Designing a nanobody against glucose-inhibited division protein B

A tryptophan on a helix is the landmark of this site on glucose-inhibited division protein B from Actinomycetota. Around it lie nonpolar side chains, a glutamate and several loops.

The target, possibly one domain of the protein: MLEDSLRGVEIVSRFEGAIVDVGSGAGVPGIPLAVSLPERDVTLLEANGRKCDFLREWAPPNARVVRGRAEEQETEAFGVAVAKALAPPPVAAEWCLPLVRPGGAVVLWIGETADVERVARVAEQVGGELSDEHEGLLVLRKVRHTPAGFPRRTGVARKRPLR

The starting nanobody: QVQLVESGGGLVQAGGSLRLSCAASRRTSNIIMMAWFRQAPGKEREFVAKISFSRDRTTYGDSVKGRFTISRDNAEYLVYLQMDSLKPEDTAVYYCAALELIVLRGGFELLQYWGQGTQVTVSS

In silico complex, binder last:
């Protein structure tokens, strides 16, 4: 079934609240998550208009497409933020953590070469902490409110990544 | 790779009913959604209905809501579109589409597949 094909569904299900898929792109992991968790509200956040058109065609009833960038969204509005292939993992962590309220989580799908120690350090700077690493997934718990100064201006996280 | 085969199109009088079927190939597939779209001559493709395979959640286009019903046969990756109270405006080529979740080494992807289409003609 779908759950056997998307390893992160069980992890995401452990955290309450609305889910945002940051840089949803081709709809992964957001669309599979929305299909697997039909009781959850899912936001498919994507800056590119053509990608948003694709997402709108396929969004399940519990998902809605928002055209925009992570830095420009309301802070701490979500229980869970997810991302796959959005950016280098430390940048993805900085983009995602401000969207999540304390008690929530960020779940990142990462490649074999991800700098997990750097992700953990970045998470600490943006109100989070690394709580789990398993089979290509990182779980960052939001443990504090987003610090003053975050989210930084649009584009800064990519151009001047945190260390 | 998924192959989609539509059937059940044809000519029907206004007010009538027609049932379309779409069968998906079962080779190496993990289909998570299937949908119907339609395209009338000179018009853009229009969403008709879709169904999520997890809990059979359905969504309908505004122009068909209340008249069309999408459903599926869980055992066979077979999806139906029951079209009732048909109008001449429903005349179009109806396409079945599917979204497959593919698990690759190092990740996964979503792939779109489209059938060849089946003609539905509603006469006055």
């Amino acid at each position: 079934m779908l759950e056997d094909s998307l390893r992160g569904v069980e992890i995401v299900s452990r955290f309450e609240g609305a889910i945002v898929d940051v840089g949803s792109g081709a709809g992964v992991p957001g669309i599979p998550l929305a299909v697997s968790l039909p009781e959850r509200d899912v936001t498919l956040l994507e800056a590119n208009g053509r990608k948003c058109d694709f997402l709108r065609e396929w969004a399940p009833p519990n998902a809605r497409v928002v055209r925009g960038r992570a830095e420009e969204q309301e802070t701490e509005a979500f229980g869970v933020a997810v991302a796959k292939a959005l950016a280098p993992p430390p940048v993805a962590a900085e983009w995602c953590l401000p969207l999540v309220r304390p008690g929530g989580a960020v779940v990142l799908w990462i490649g074999e070469t991800a700098d997990v120690e750097r992700v953990a350090r970045v998470a600490e700077q943006v109100g989070g902490e690394l709580s789990d690493e398993h089979e290509g997934l990182l779980v960052l718990r939001k443990v504090r409110h987003t610090p003053a100064g975050f989210p930084r201006r649009t584009g800064v996280a990519r151009k001047r990544p945190l260390r | 790779q998924v192959q989609l085969v539509e059937s059940g199109g044809g000519l029907v009088q206004a007010g009538g009913s027609l049932r379309l079927s779409c069968a998906a190939s079962r080779r190496t597939s993990n289909i998570i959604m299937m949908a119907w779209f339609r395209q009338a001559p000179g018009k853009e493709r229009e969403f008709v209905a879709k169904i999520s395979f997890s809990r059979d959640r359905t969504t309908y286009g505004d122009s068909v809501k209340g008249r069309f019903t999408i459903s599926r046969d869980n055992a066979e990756y077979l999806v139906y579109l029951q079209m009732d109270s048909l109008k001449p405006e429903d005349t179009a080529v109806y396409y079945c589409a599917a979204l497959e979740l593919i698990v690759l080494r190092g990740g996964f992807e979503l792939l779109q597949y489209w059938g060849q289409g089946t003609q539905v003609t509603v006469s006055s």

Every structure and every effect on binding here is a computer prediction, not a measurement. Numbering is sequential along each chain, including the nanobody.

That tryptophan is the target's Trp58, initially touched by the binder's Met33 and Ala35 in its first binding loop (CDR1) and Ala97, Leu99 and Gln112 in its third (CDR3). All edits are in the binder, and each design is made from the running best, beginning with the starting nanobody.

Is complex formation favoured or disfavoured by changing leucine 99 to lysine? Strongly disfavoured, in the prediction. This CDR3 leucine rests against the target's Phe54 and Trp58. The variant cannot be placed reliably, but burying a charge against those rings is a plausible cost.

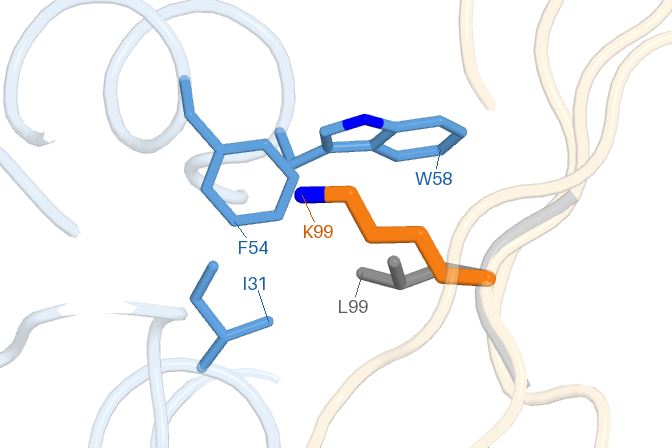
Leucine 99 to lysine, laid onto the earlier pose, with the old side chain grey, the new one orange and target Ile31, Phe54 and Trp58 blue. In every panel, a dashed line is a polar contact in that particular model; only those that persist from model to model count as bonds in the text.

Imagine changing serine 54 to isoleucine, alanine 97 to leucine and glycine 107 to valine. How would affinity compare? Predicted affinity is much lower. The original residues meet the target's Val35, Trp58 and, faintly, Lys84, respectively. No dependable arrangement emerges, and the blame cannot be divided among the edits.

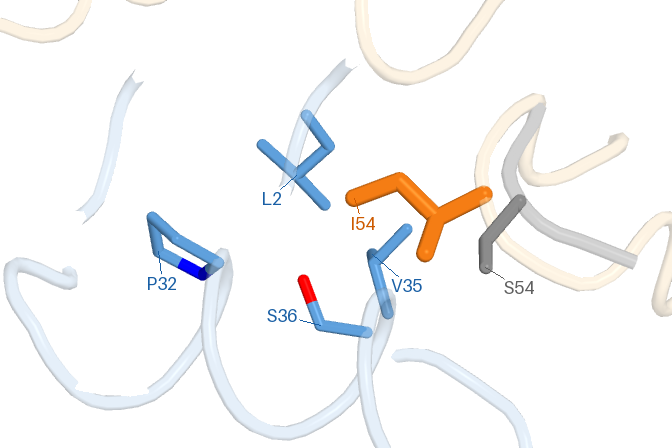
Serine 54 to isoleucine, laid onto the earlier pose near target Pro32, Val35 and Ser36.

Does changing asparagine 30 to histidine and alanine 98 to tryptophan push affinity up or down? Down, as modelled. Position 30 in CDR1 trades a hydrogen bond with the target's Ser5 for packing against its Leu2, while position 98 still only grazes target Trp58. Binder Ile32 and Met33 also lose target Leu2 and Val35, respectively, suggesting that CDR1 sits less snugly.

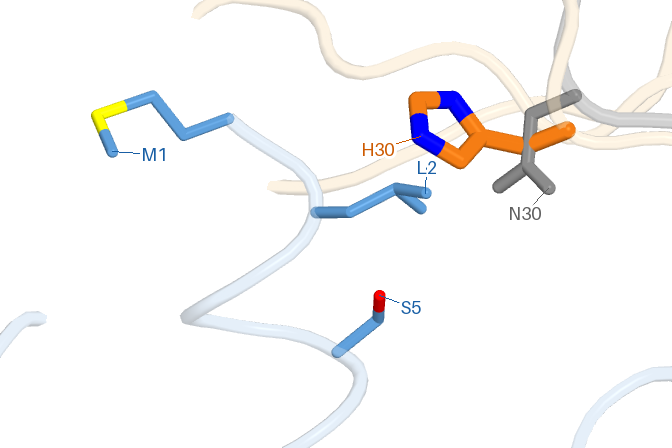
Asparagine 30 to histidine beside target Met1, Leu2 and Ser5.

Is the complex favoured or disfavoured by methionine 33 to isoleucine, glycine 107 to threonine and glutamine 112 to glutamate? It is predicted to be favoured, and this design becomes the running best. Ile33 keeps the methionine's contacts with target Val35, Trp58 and Pro60, while Thr107 gains a hydrogen bond to target Lys84. Glu112 retains the hydrogen bond to target Trp58 and packs there instead of on Phe54, though it brings negative charge near target Glu57. The added bond may help, but no edit is isolated.

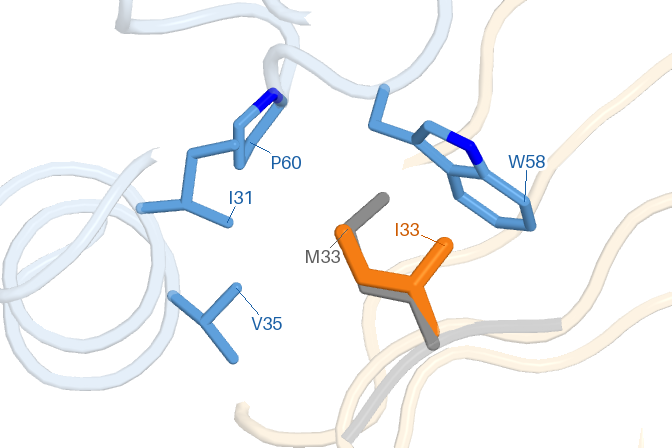
Methionine 33 to isoleucine among target Ile31, Val35, Trp58 and Pro60.

Suppose a design differs from the running best only by leucine 110 to phenylalanine. How would its affinity compare? It is computed to be far lower. This CDR3 leucine nestles among the target's Gly27, Val28, Ile31 and Pro32. The variant has no trustworthy placement, perhaps because a rigid ring is too bulky for that hollow.

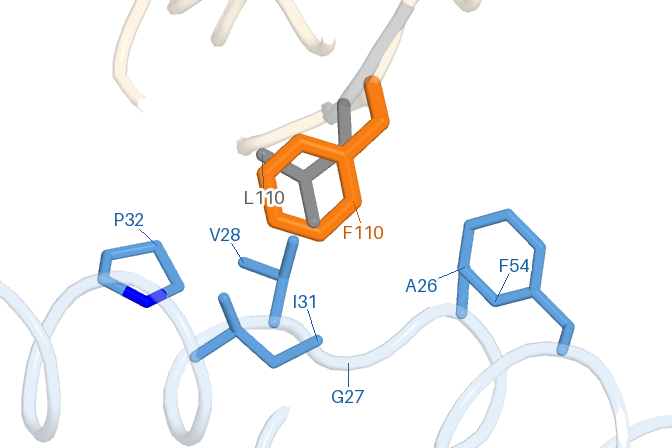
Leucine 110 to phenylalanine near target Gly27, Val28, Ile31 and Pro32.

In your opinion, does arginine 57 to tyrosine move affinity up or down? Down, by prediction. At this CDR2 position both side chains lie against the target's Pro38 and Pro61, so the contacts do not explain the decline.

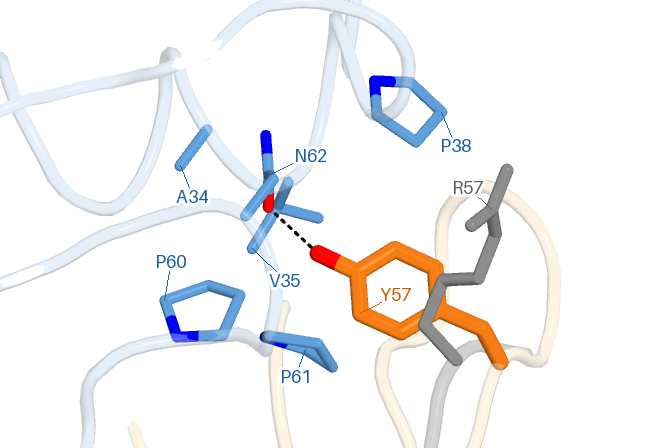
Arginine 57 to tyrosine beside target Pro38, Pro61 and Asn62.

Does serine 54 to arginine favour or disfavour complex formation? Neither; predicted binding is about the same, and the serine stays. The arginine keeps contact with target Val35, reaches its Leu2 and forms a salt bridge with its Glu3, but gives up the hydrogen bond to the Val35 backbone. Gains and loss may cancel.

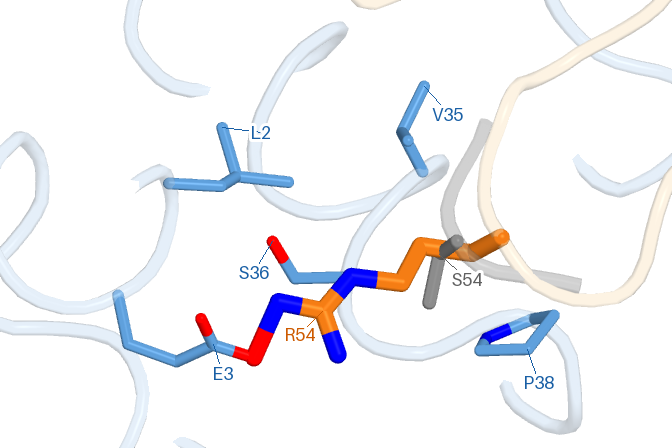
Serine 54 to arginine near target Leu2, Glu3 and Val35.

Picture the running best with arginine 57 to leucine and leucine 110 to phenylalanine. How would affinity compare? It is expected to be much lower. The edits alter the residues facing target Pro38 and Pro61 and the hollow around target Val28, and the resulting arrangement is uncertain. The phenylalanine causes a large drop alone, so it could account for this one.

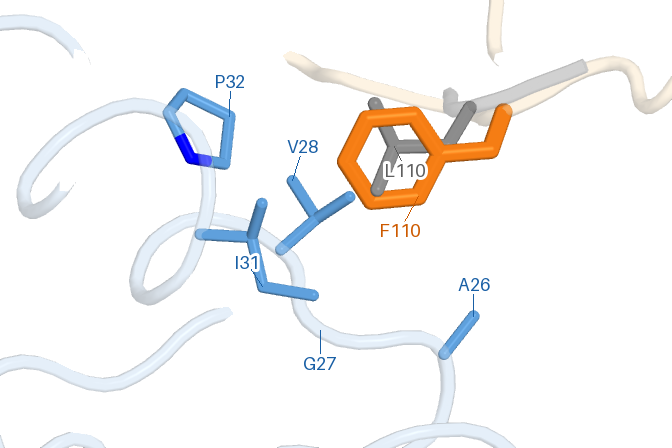
Leucine 110 to phenylalanine beside target Ala26, Gly27, Val28, Ile31 and Pro32.

Which way do serine 54 to glutamate, threonine 58 to leucine and alanine 97 to serine push affinity? Sharply down, in the prediction. Glu54 touches target Val35 and Ser36 without the serine's backbone hydrogen bond, and Leu58, like the threonine, only brushes target Pro61. Ser97 puts a polar group against target Trp58, and binder Asn30 loses its bond to target Ser5. Lost bonds and misplaced polarity could both contribute.

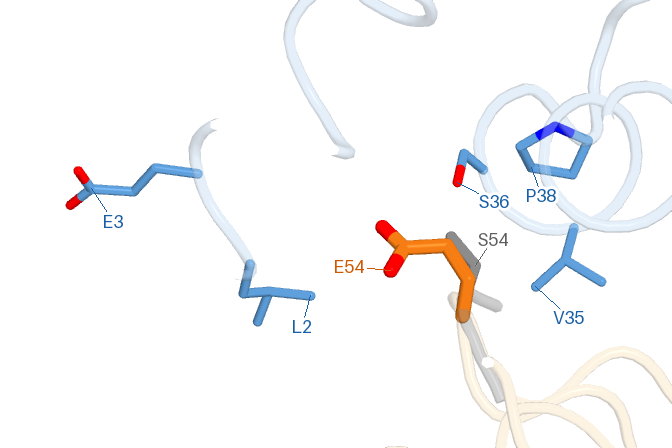
Serine 54 to glutamate near target Glu3, Val35 and Ser36.

Is association favoured or disfavoured by serine 52 to valine with phenylalanine 108 to glutamate? Favoured, as computed, and both edits join the running best. Val52 in CDR2 adds target Pro60 to the existing Val35 contact, a nonpolar patch that plausibly suits valine. In CDR3, Glu108 leaves the target's Leu6, Val28 and Trp109 for its Asp4 and Ser5, hydrogen bonding to that serine's backbone and side chain. Binder Arg57 gains a bond to target Asn62, although binder Asn30 and Ile32 lose contacts. Either edit, or both, may supply the benefit.

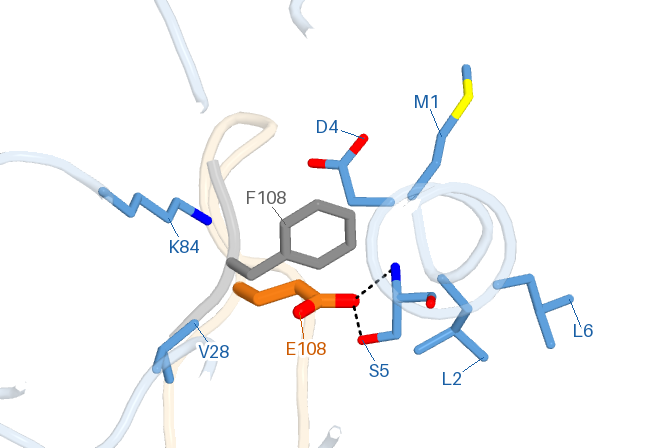
Phenylalanine 108 to glutamate among target Asp4, Ser5, Leu6 and Val28.

Imagine changing only valine 103 to arginine. How would affinity compare? Predicted affinity is roughly unchanged, and the edit is not kept. The CDR3 valine has no lasting contact with the target. Arginine forms a salt bridge with target Asp4 but also approaches target Arg7, so repulsion may offset attraction.

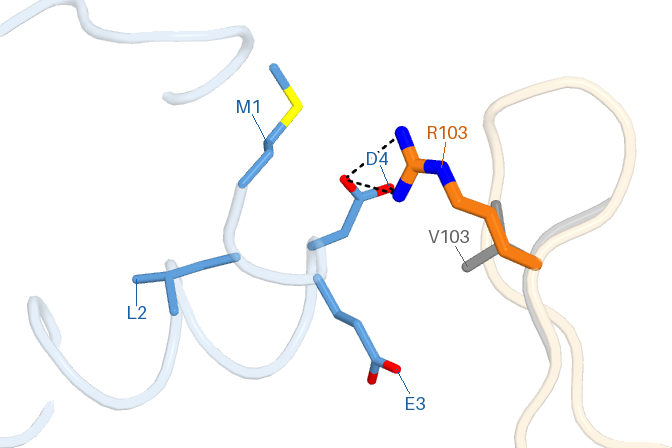
Valine 103 to arginine near target Leu2, Glu3 and Asp4.

Would you expect arginine 57 to tyrosine with leucine 101 to arginine to send affinity up or down? Far down, as modelled. Tyr57 keeps only target Pro61, losing Pro38 and hydrogen bonds to Asn62 and the Ala34 backbone. Arg101 still touches target Pro32 and adds a bond to its Ser5. Despite new packing by binder Glu108 and Glu112, contacts around target Val35 and Pro60 thin out. The tyrosine, unfavourable alone earlier, probably explains part of the drop.

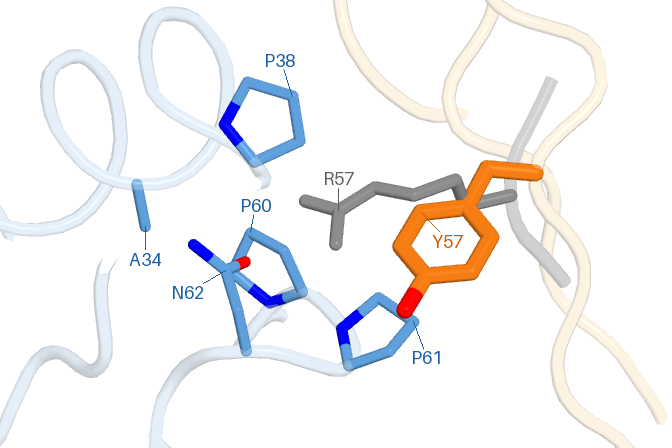
Arginine 57 to tyrosine among target Ala34, Pro38, Pro61 and Asn62.

Is complex formation favoured or disfavoured by alanine 97 to leucine? Disfavoured, the prediction says. Both residues touch target Trp58 from the base of CDR3, but with leucine the binder's Ile32 loses target Val35 and binder Leu110 loses target Pro32. The extra bulk may prop the surfaces apart.

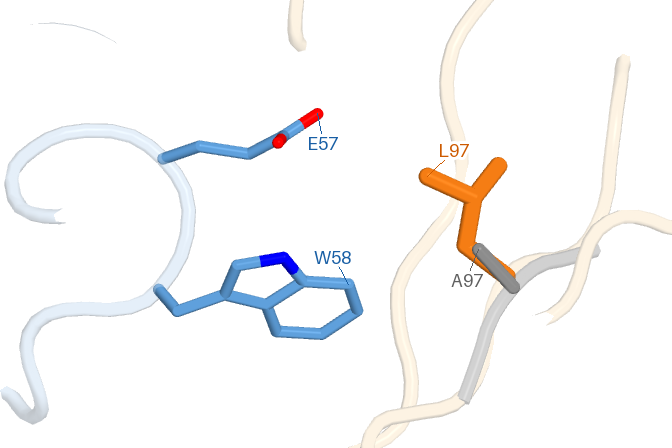
Alanine 97 to leucine beside target Glu57 and Trp58.

Consider a design with asparagine 30 to lysine, alanine 98 to isoleucine and leucine 110 to glycine. How would its affinity compare? It is predicted to be far lower. No reliable complex emerges. Binder Asn30 and Ala98 make little or no contact in the running best, so emptying the hollow around target Val28 and Ile31 with glycine is the likeliest cause, though it is not tested alone.

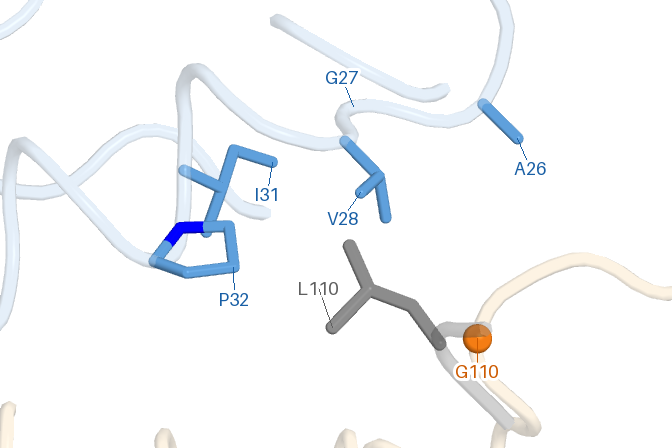
Leucine 110 to glycine, laid onto the earlier pose near target Gly27, Val28, Ile31 and Pro32.

Do lysine 50 to valine and arginine 57 to isoleucine push affinity up or down? Steeply down, as computed. Lys50 hydrogen bonds to the target backbone at Glu57 and Ala59, and Arg57 to target Ala34 and Asn62. The new side chains cannot make such bonds: both settle on target Val35, with the isoleucine also reaching Ser36. The binder shifts, gaining framework contacts while its Ile33 loses target Trp58, which suggests that one or both long CDR2 side chains help set its orientation.

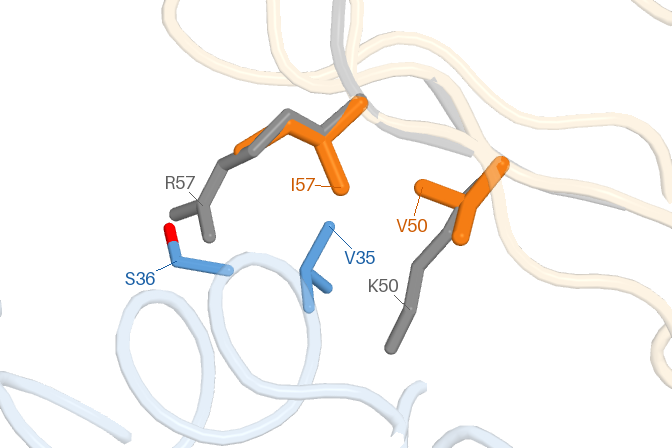
Arginine 57 to isoleucine and lysine 50 to valine near target Val35 and Ser36, with the old binder laid onto the new pose.

Does isoleucine 33 to phenylalanine favour or disfavour the complex? It is predicted to disfavour it strongly. The isoleucine spans target Val35 and Trp58, whereas the ring lies against Trp58 and Pro60. Binder Leu99 and Glu112 gain target Phe54, but binder Val52 loses its packing and Ser54 its bond to the target backbone. The ring may crowd CDR2 away.

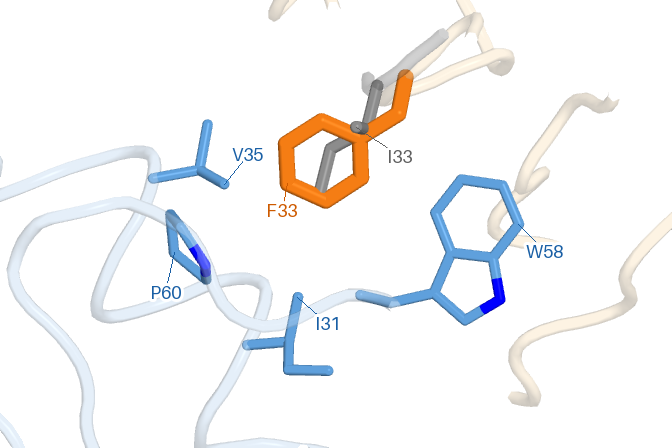
Isoleucine 33 to phenylalanine among target Ile31, Val35, Trp58 and Pro60.

Imagine serine 54 to arginine on the present running best. How would affinity compare? Predicted affinity is higher, and the edit is kept. Arg54 lies against target Val35 and Ser36, replacing the hydrogen bond to the Val35 backbone with one to that of Ser36. Binder Asn30 and Lys50 gain bonds to the target backbone at Asp4 and Arg56, respectively, while binder Glu108 releases target Ser5. The same edit is neutral earlier, when it reaches target Glu3, so its value seems to depend on the intervening edits at 52 and 108.

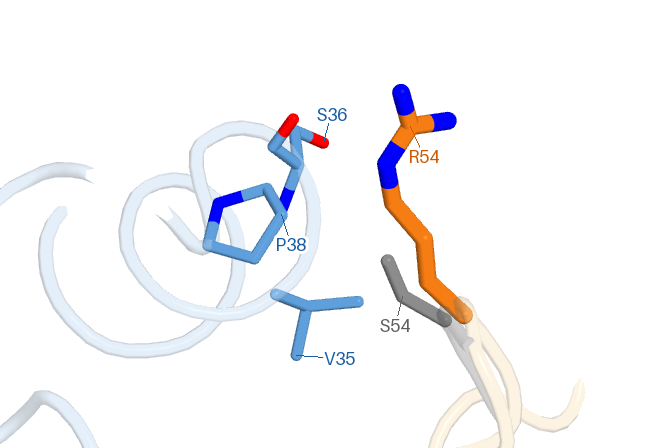
Serine 54 to arginine beside target Val35, Ser36 and Pro38.

This design is the overall best, with predicted binding far better than the start. It carries methionine 33 to isoleucine, serine 52 to valine, serine 54 to arginine, glycine 107 to threonine, phenylalanine 108 to glutamate and glutamine 112 to glutamate.

Its sequence: QVQLVESGGGLVQAGGSLRLSCAASRRTSNIIIMAWFRQAPGKEREFVAKIVFRRDRTTYGDSVKGRFTISRDNAEYLVYLQMDSLKPEDTAVYYCAALELIVLRGTEELLEYWGQGTQVTVSS

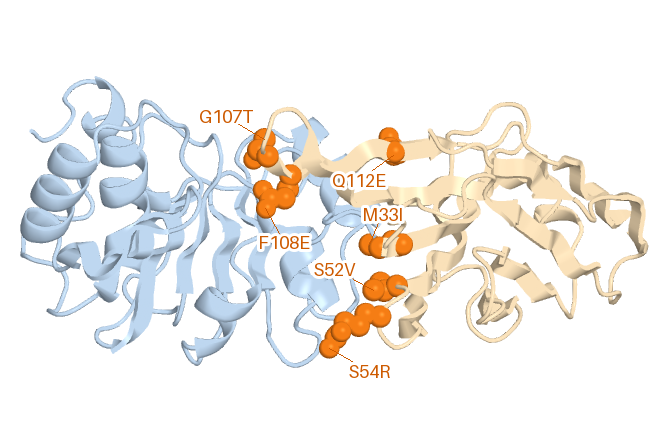
The whole final complex, with the target pale blue, the binder pale orange and side chains that differ from the start as orange spheres.

The predictions favour a closely fitted nonpolar core. The binder's Ile33, Ala35, Ala97 and Leu99 surround target Trp58, to which binder Glu112 hydrogen bonds. Binder Val52 covers target Val35 and Pro60, and binder Leu110 fills the hollow by target Val28 and Ile31.

Around that core, they favour long, basic side chains at binder positions 50, 54 and 57 that bond to the target backbone, with framework Arg45 paired to target Glu57. Polar Thr107 and Glu108 in the binder end up against target Lys84 and Arg7, though neither edit is tested alone.

The predictions argue against lysine at binder position 99, phenylalanine at 33 or 110, leucine at 97, tyrosine at 57, and making 50 and 57 nonpolar together. A new salt bridge to the target's Glu3 or Asp4 brings no clear predicted gain by itself.